The surface this binder covers lies toward the C-terminal end of its target, a DUF7768 domain-containing protein from Eubacteriales, and takes in part of a helix, a strand and the neighbouring loops. The binder is a nanobody (VHH). All structures and binding outcomes here are computed predictions, and none has been measured.

Target sequence: MKLIYICSPYRGDTESNAAKARGYCRFACREGVVPIAPHLIYPQFLDDDIPEERETAMHLGTELLKRCDELWVFGDRISEGMKAELEAAEKSGIKIRYFKERGGEIHEDMA

Starting nanobody: DVQLVESGGGLVQPGGSLRLSCAASGFTFSTYLMSWFRQAPGKEREFIGAIFAISRETYYADSEKGRFTISRDNSKNTLYLQMNSLRPEDTAVYYCAATRSGRPRSLDDYEYWGQGTLVTVSS

Predicted complex (target, then binder):
């Protein structure tokens, strides 16, 4: 099974964004992959509002990303944190796939 | 339907310059790594260079040092290849290609290909 880094917004409305991220992980499970969402994990023990801890979380996320098969992007905008993850995926040669939610359903953004 | 259409090819004298375009449609251009390839008569298709979707950084085959520049305009869904100091050995059909692979390792990693544009460099 492929290991998939889940890339979606966190900052701002963190409860809403976390709930959405849980839904994205559930979608990935149904697609038959192993989802990993660092923004559902690291806030349990790192404070995103403390700059050094946010930097640590980003670094740890990058190390985790290097071990993933693909990065899956969810949502209709790319935050600064998400852009950093996407650039890291490019540098690491990791395939990037984009997904949108329409009418409560998640679809891969075509090509 | 997905299309990649190259244009701008033609006859140019040695030492001249030429700018190729690749117009993309039918897919989300801004999320794809884009590459240029060429195929000279009697030879295999060879990699020229690529440009990343997000970082916009470029990388090139070792053989193409400093004469060719790749750029992209996501607002126009267009990829460009600027070729300077052209030589007769640059005569080839030039192709653009697209992939969501982070760093493609073979021709099979490219999802979409254009039909090519001919560049002839001759006195």
């Amino acid at each position: 099974m492929k290991l998939i880094y889940i890339c979606s917004p966190y900052r701002g409305d963190t409860e809403s964004n976390a709930a959405k991220a849980r839904g994205y992980c559930r979608f990935a499970c149904r697609e038959g992959v192993v989802p990993i969402a660092p923004h559902l994990i690291y806030p349990q023990f790192l404070d995103d509002d403390i700059p050094e801890e946010r930097e640590t979380a980003m670094h740890l996320g990058t190390e985790l990303l290097k071990r993933c098969d693909e990065l899956w992007v969810f949502g209709d905008r790319i935050s600064e944190g998400m852009k950093a993850e996407l650039e890291a995926a490019e540098k690491s040669g990791i395939k990037i796939r984009y997904f949108k939610e329409r009418g409560g359903e998640i679809h891969e953004d075509m090509a | 339907d997905v299309q990649l259409v190259e244009s701008g090819g033609g006859l140019v004298q040695p030492g001249g310059s030429l700018r190729l375009s690749c117009a993309a449609s039918g897919f989300t251009f801004s999320t794809y790594l884009m590459s240029w390839f060429r195929q000279a008569p009697g030879k295999e298709r060879e990699f020229i260079g690529a440009i990343f979707a997000i970082s916009r950084e470029t990388y090139y085959a070792d053989s193409e040092k400093g004469r060719f520049t790749i750029s992209r305009d996501n607002s126009k869904n267009t990829l460009y290849l600027q070729m300077n100091s052209l030589r007769p050995e640059d005569t080839a059909v030039y192709y653009c290609a697209a992939t969501r692979s982070g760093r493609p390792r073979s021709l099979d990693d490219y999802e979409y290909w254009g039909q090519g544009t001919l560049v002839t460099v001759s006195s």

Residues are numbered sequentially along each chain, without an antibody numbering scheme. Target residues are marked as such, and all others belong to the binder. Each design is made from the running best and compared with it. At first this is the starting nanobody, which cannot be placed on the target with confidence.

Problem: The T31M/F52R variant and the running best are predicted to bind the target about equally. True or false?

Solution: False; the variant is predicted to bind worse. CDR1 trades a small polar threonine for methionine, and CDR2 trades an aromatic ring for a positive charge. Neither nanobody has a reliable placement, so contacts cannot explain the drop.

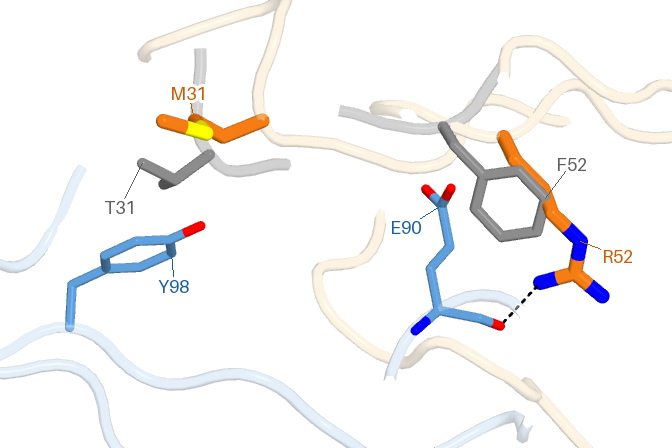
T31M/F52R with target E90 and Y98, showing old side chains in gray, new ones in orange and target residues in blue. These views use one predicted model apiece and draw its polar contacts as dashes; only those that persist from model to model count as bonds in the text.

Problem: Is the predicted effect of G26D/I54L on affinity positive, negative or null?

Solution: Negative. A flexible CDR1 glycine becomes an acid, while position 54 in CDR2 stays hydrophobic but branches at a different carbon. The binding geometry remains uncertain, and both mutations are dropped.

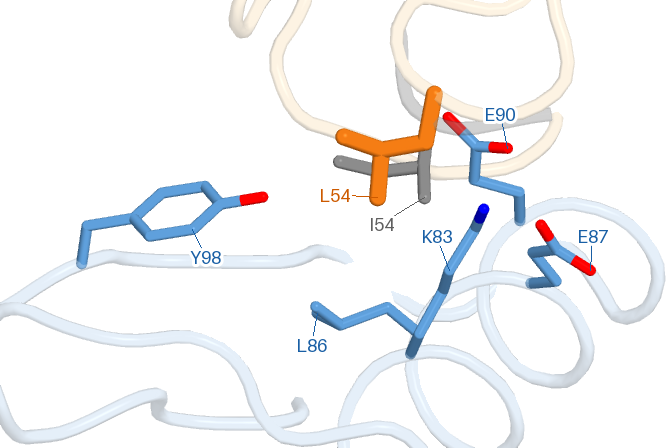
I54L with target K83, L86, E87, E90 and Y98.

Problem: Is the T31L/R100K variant expected to keep, gain or lose binding?

Solution: It is expected to lose some. Leucine removes a hydroxyl from CDR1, and lysine keeps the positive charge in CDR3 with fewer hydrogen-bond donors than arginine. No dependable interface shows which matters.

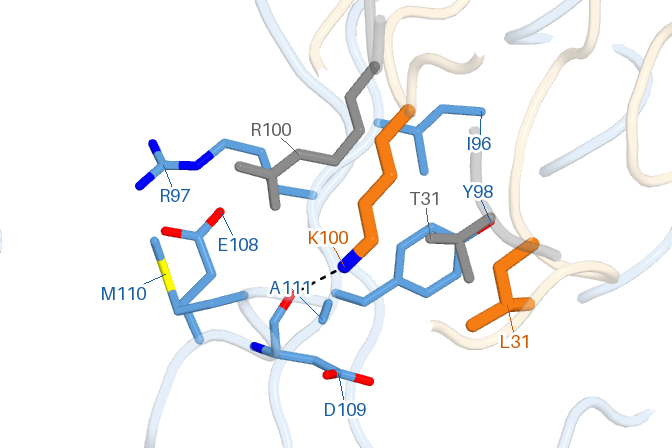
T31L/R100K with target I96 to Y98 and E108 to A111.

Problem: Does the S101D/G102L variant gain or lose modelled affinity?

Solution: It loses modelled affinity. Two small CDR3 residues give way to an acid and a bulky leucine. Losing glycine may restrict the loop, but the complex is too uncertain to confirm this.

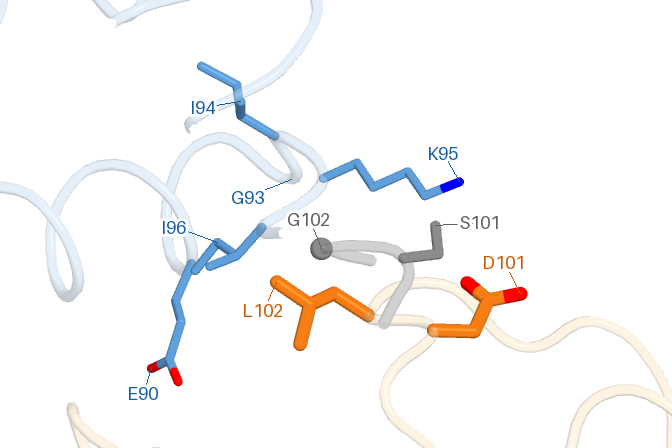
S101D/G102L with target E90 and G93 to I96.

Problem: In which direction is R100Y/S101W predicted to shift affinity?

Solution: Downward. Two large aromatic rings replace a charged residue and a small polar one in CDR3. They offer more surface for packing, yet the nanobody still finds no convincing position.

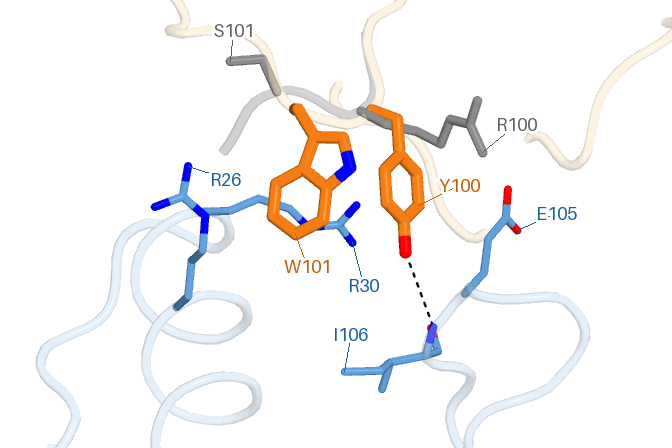
R100Y/S101W with target R26, R30, E105 and I106, the old binder laid onto the new pose.

Problem: Does A53N/I54K enhance computed binding to the target?

Solution: No, it reduces computed binding. Two nonpolar CDR2 residues become an amide and a positive charge. The loss of hydrophobic character is a possible cause, though there are no trustworthy contacts to support it.

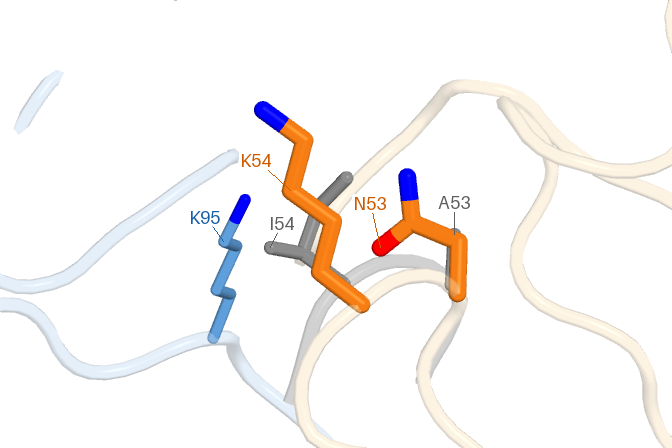
A53N/I54K with target K95, the old binder laid onto the new pose.

Problem: The R100A/R103K variant should bind about as well as the running best, according to prediction. True or false?

Solution: False; its predicted binding is weaker. One CDR3 arginine shrinks to alanine and another becomes lysine. With the placement unresolved, the cause is unknown, and the starting nanobody remains the running best.

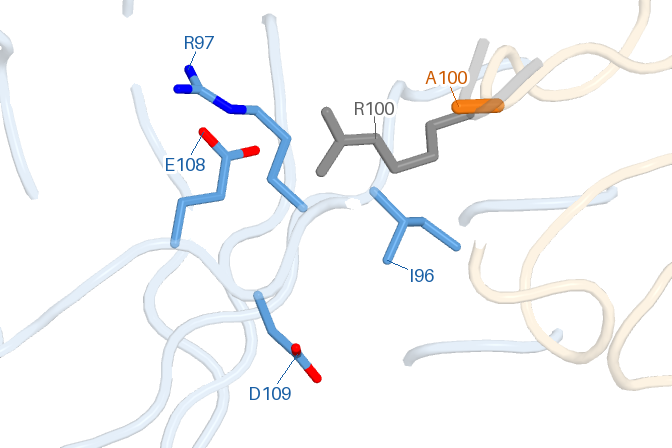
R100A with target I96, R97, E108 and D109.

Problem: Is the modelled effect of S101I/R103I on affinity positive, negative or null?

Solution: Positive. The previously unplaced nanobody now takes a defined position, with I101 of CDR3 resting against target K95 and I103 against target G93. A compact, branched hydrocarbon plausibly suits the nonpolar stem of a lysine and the exposed backbone of a glycine. Removing arginine may also ease repulsion from nearby target lysines. Neither mutation can be credited alone, and both carry forward in the new running best.

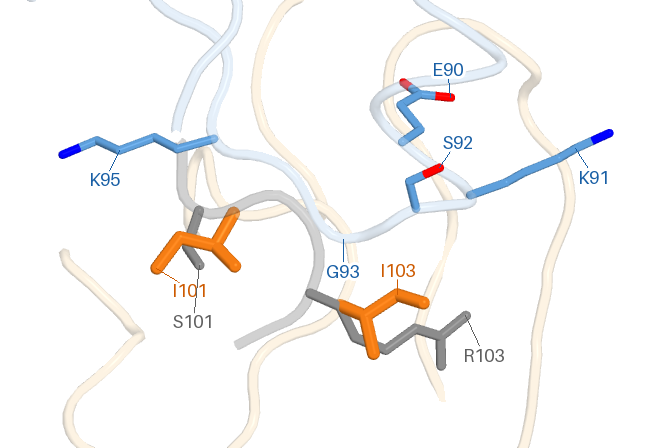
S101I/R103I with target E90 to G93 and K95.

Problem: Should we expect the F27R/F52Y variant to keep, gain or lose binding?

Solution: It is expected to lose a great deal. In the running best, F27 of CDR1 grazes target A111, and F52 of CDR2 lies against target E90 and K91. The variant has no reliable placement. Phenylalanine may suit the carbon stems of those helix residues better than a more polar side chain does, but the new charge at 27 could also be responsible.

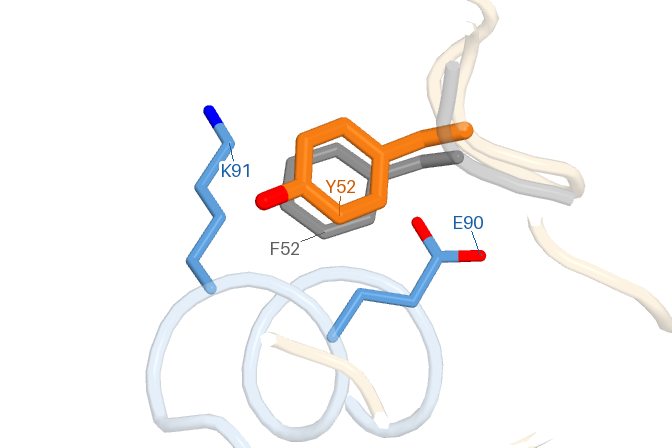
F52Y with target E90 and K91.

Problem: Does the A53H/G102Y variant gain or lose predicted affinity?

Solution: It loses predicted affinity heavily. The backbone of A53 hydrogen-bonds to target E90, while G102 brushes target E90, G93 and I94. With rings at both positions the defined interface disappears, which suggests too little room at one or both.

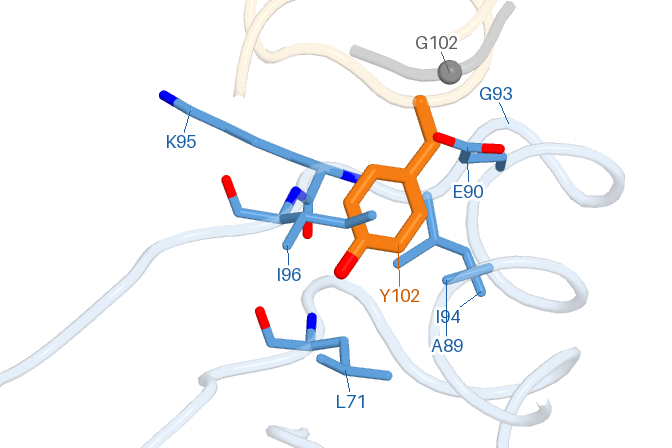
G102Y laid onto the earlier design's pose, with target L71, A89, E90 and G93 to I96.

Problem: Which way does S55Y/G102N shift computed affinity?

Solution: Steeply downward. S55 in CDR2 sits against target E87 and hydrogen-bonds to target E90 through both backbone and side chain. Tyrosine also has a hydroxyl, but probably holds it too far out to serve the same glutamate. Asparagine adds bulk where G102 skims the target, and the variant cannot be confidently placed.

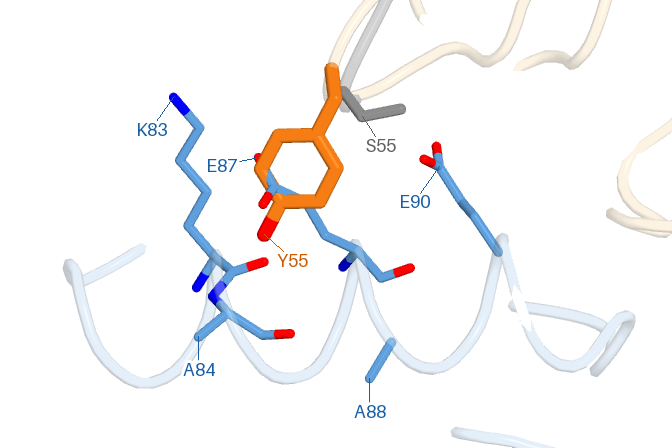
S55Y laid onto the earlier design's pose, with target K83, A84, E87, A88 and E90.

Problem: Is T31D/I103P predicted to enhance binding?

Solution: No, it is predicted to reduce binding greatly. T31 leans on target Y98 and I103 on target G93, and neither contact can be established in the variant. Aspartate is probably a poorer neighbour for an aromatic ring, while proline offers less reach and may bend CDR3.

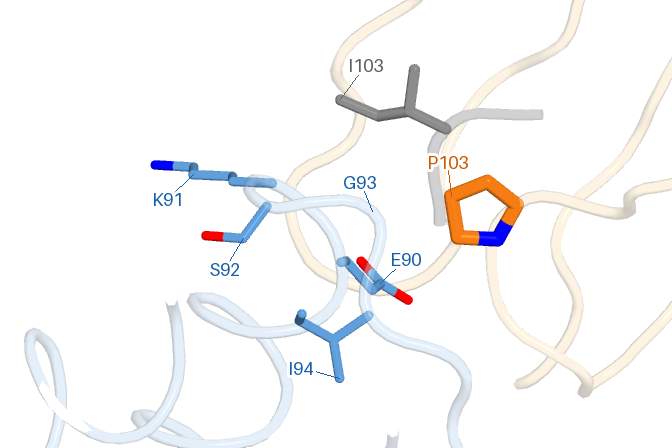
I103P with target E90 to I94.

Problem: The Y32K/I54N variant and the running best have about equal modelled affinity. True or false?

Solution: False; the variant is modelled to bind far worse. Y32 in CDR1 has no steady partner, but I54 nestles among target K83, L86, E87 and E90 and bonds to that last glutamate through its backbone. The variant's position is uncertain. Asparagine likely suits this patch of leucine and carbon stems poorly, although the new lysine may contribute.

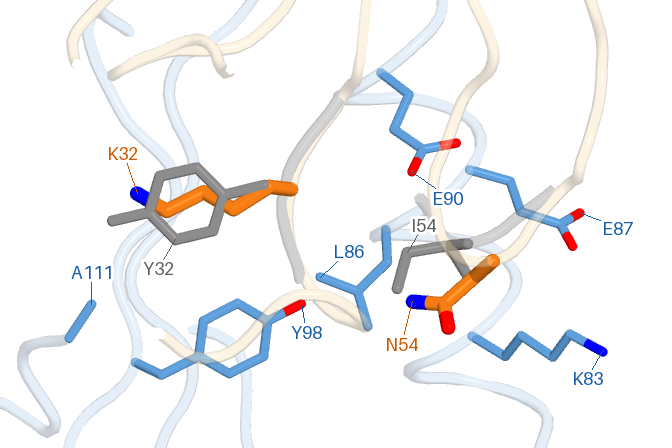
Y32K/I54N laid onto the earlier design's pose, with target K83, L86, E87, E90, Y98 and A111.

Problem: Is the computed effect of A53T/R100K on affinity positive, negative or null?

Solution: Strongly negative. R100 pairs backbone to backbone with target I96 and forms a salt bridge with target E108, despite lying near the positive charge of target K95. Lysine keeps the charge but lacks arginine's reach and flat head, and threonine may crowd the backbone bond from position 53 to target E90. No dependable interface remains.

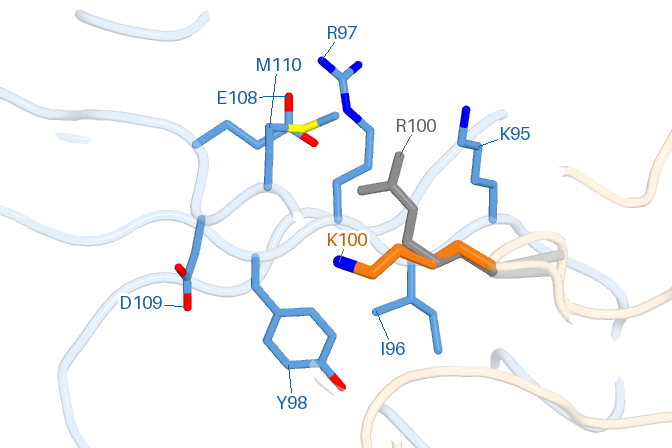
R100K laid onto the earlier design's pose, with target K95 to Y98 and E108 to M110.

Problem: Would the G26L/I54K variant be expected to keep, gain or lose binding?

Solution: A large loss is expected. G26 only grazes target A111, whereas I54 is well seated on the target helix, and the variant has no clear placement. Lysine would bring a positive charge into that packing, near target K83. Leucine, asparagine and lysine at 54 all accompany predicted losses, hinting that isoleucine's shape matters as well as its hydrophobicity.

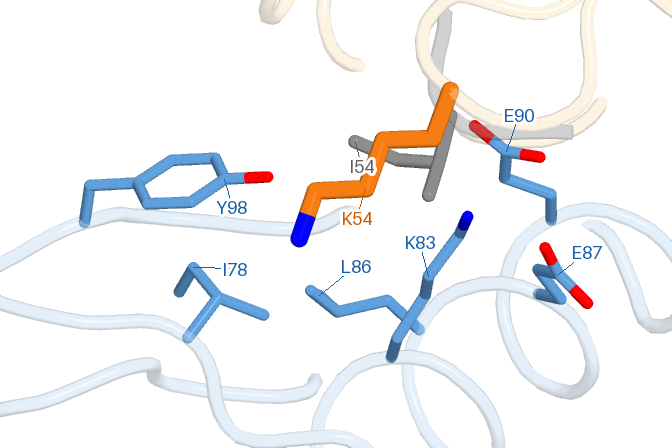
I54K laid onto the earlier design's pose, with target I78, K83, L86, E87, E90 and Y98.

Problem: Does the I101Y/I103F variant gain or lose computed affinity?

Solution: It loses computed affinity by a wide margin. Aromatic rings replace the isoleucines that meet target K95 and G93, and the nanobody's position becomes doubtful. Hydrophobic surface alone seems insufficient, since at least one of these sites appears to need a more compact shape.

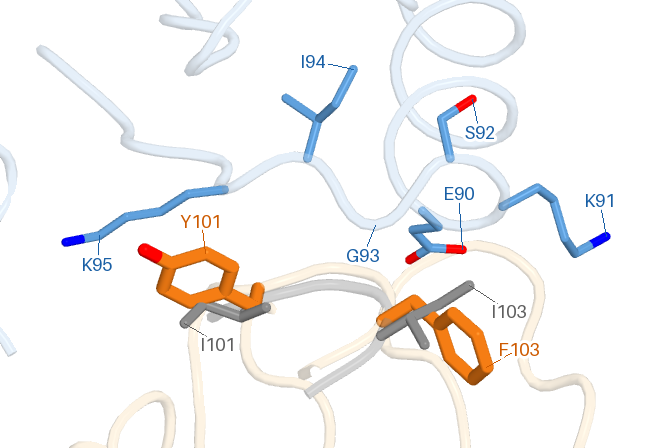
I101Y/I103F with target E90 to K95.

Problem: In which direction does T28W/G102K move predicted affinity?

Solution: Far downward. T28 lightly touches target A111, and G102 passes close to target G93 and I94. Both become much larger, and the complex is no longer well defined. Position 102 may lack room for a side chain, though the tryptophan could also interfere.

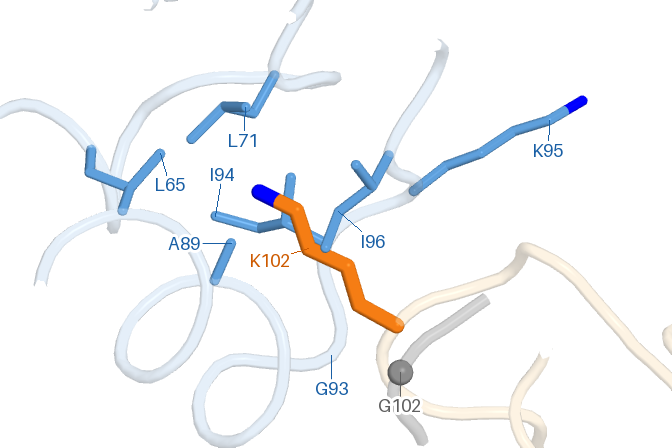
G102K laid onto the earlier design's pose, with target L65, L71, A89 and G93 to I96.

Problem: Does F52V/G102L enhance modelled binding?

Solution: No, modelled binding falls sharply. Valine probably cannot span target E90 and K91 as the ring of F52 does, and leucine adds bulk at the close approach of G102. The variant has no trustworthy contacts, and the running best still carries only S101I/R103I.

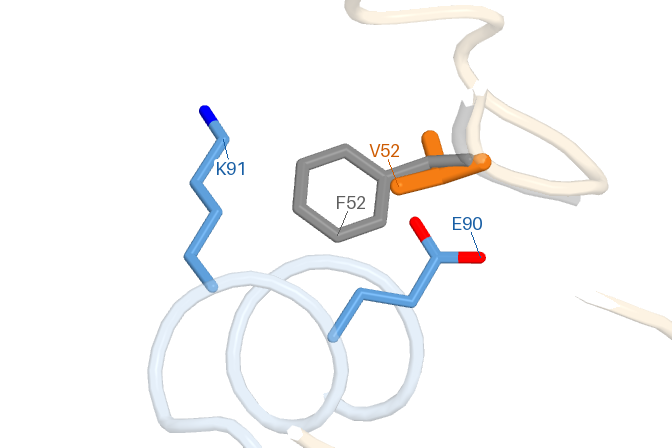
F52V laid onto the earlier design's pose, with target E90 and K91.

Problem: The E111Y/Y112V variant and the running best are expected to bind about equally. True or false?

Solution: False; the variant is predicted to bind far better and becomes the running best. Neither old CDR3 residue has a steady target contact. The new Y111 just brushes target M110, and V112 has no steady partner, so direct contacts hardly explain the gain.

More changes elsewhere. Y32 now hydrogen-bonds to the backbone of target M110. R100 settles against target Y98 and bonds to the backbone of target D109, giving up both its salt bridge to target E108 and its closeness to target K95. The pair may reshape the base of CDR3, or removing glutamate may let the target's acidic tail approach. Both explanations are inferences.

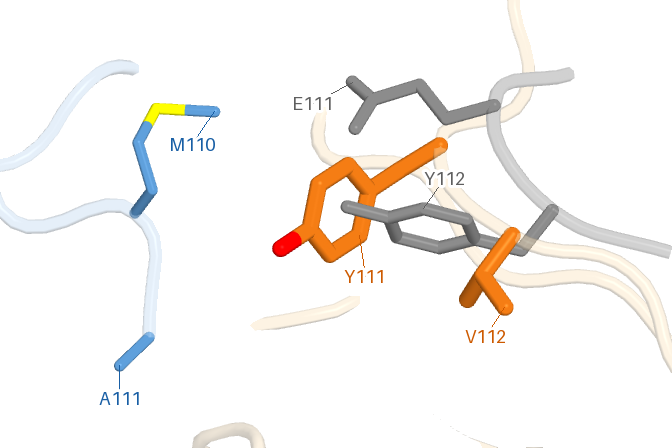
E111Y/Y112V with target M110 and A111.

The best design overall carries S101I/R103I/E111Y/Y112V. It is predicted to bind far better than the starting nanobody, with moderate confidence in its interface.

Final nanobody: DVQLVESGGGLVQPGGSLRLSCAASGFTFSTYLMSWFRQAPGKEREFIGAIFAISRETYYADSEKGRFTISRDNSKNTLYLQMNSLRPEDTAVYYCAATRIGIPRSLDDYYVWGQGTLVTVSS

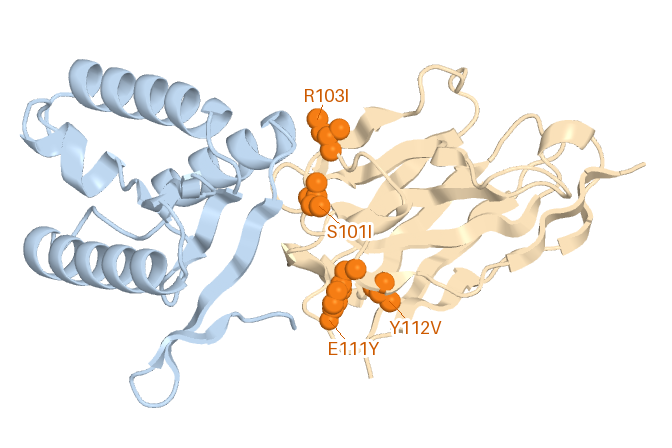
The whole final complex, with the target pale blue, the binder pale orange and side chains that differ from the start as orange spheres.

On the target helix, the predictions favor a CDR2 that combines nonpolar packing with close hydrogen bonds. F52 lays a plain aromatic ring on target E90 and K91, and I54 fits among target K83, L86, E87 and E90. Small residues at 53 and 55 appear to let the backbone of 53 to 55 and the S55 hydroxyl gather around target E90, while E57 forms a salt bridge with target K91.

Along the target strand and the loop before it, they favor arginine at 100, isoleucine at 101 and 103, and glycine at 102. R100 and G102 make backbone hydrogen bonds with target I96 and I94, the isoleucines cover target K95 and G93, and R100 and T31 both rest on target Y98. The target's tail is held by F27 packing and by hydrogen bonds to its backbone from T28, Y32 and R100. Tyrosine at 111 together with valine at 112 seems to help indirectly.

The predictions disfavor added bulk at 53, 55 or 102, aromatic rings at 101 and 103, and the tested replacements of T31, F52, I54 and R100, even the conservative ones. Because the mutations all come in pairs, each preference at a single position remains an inference.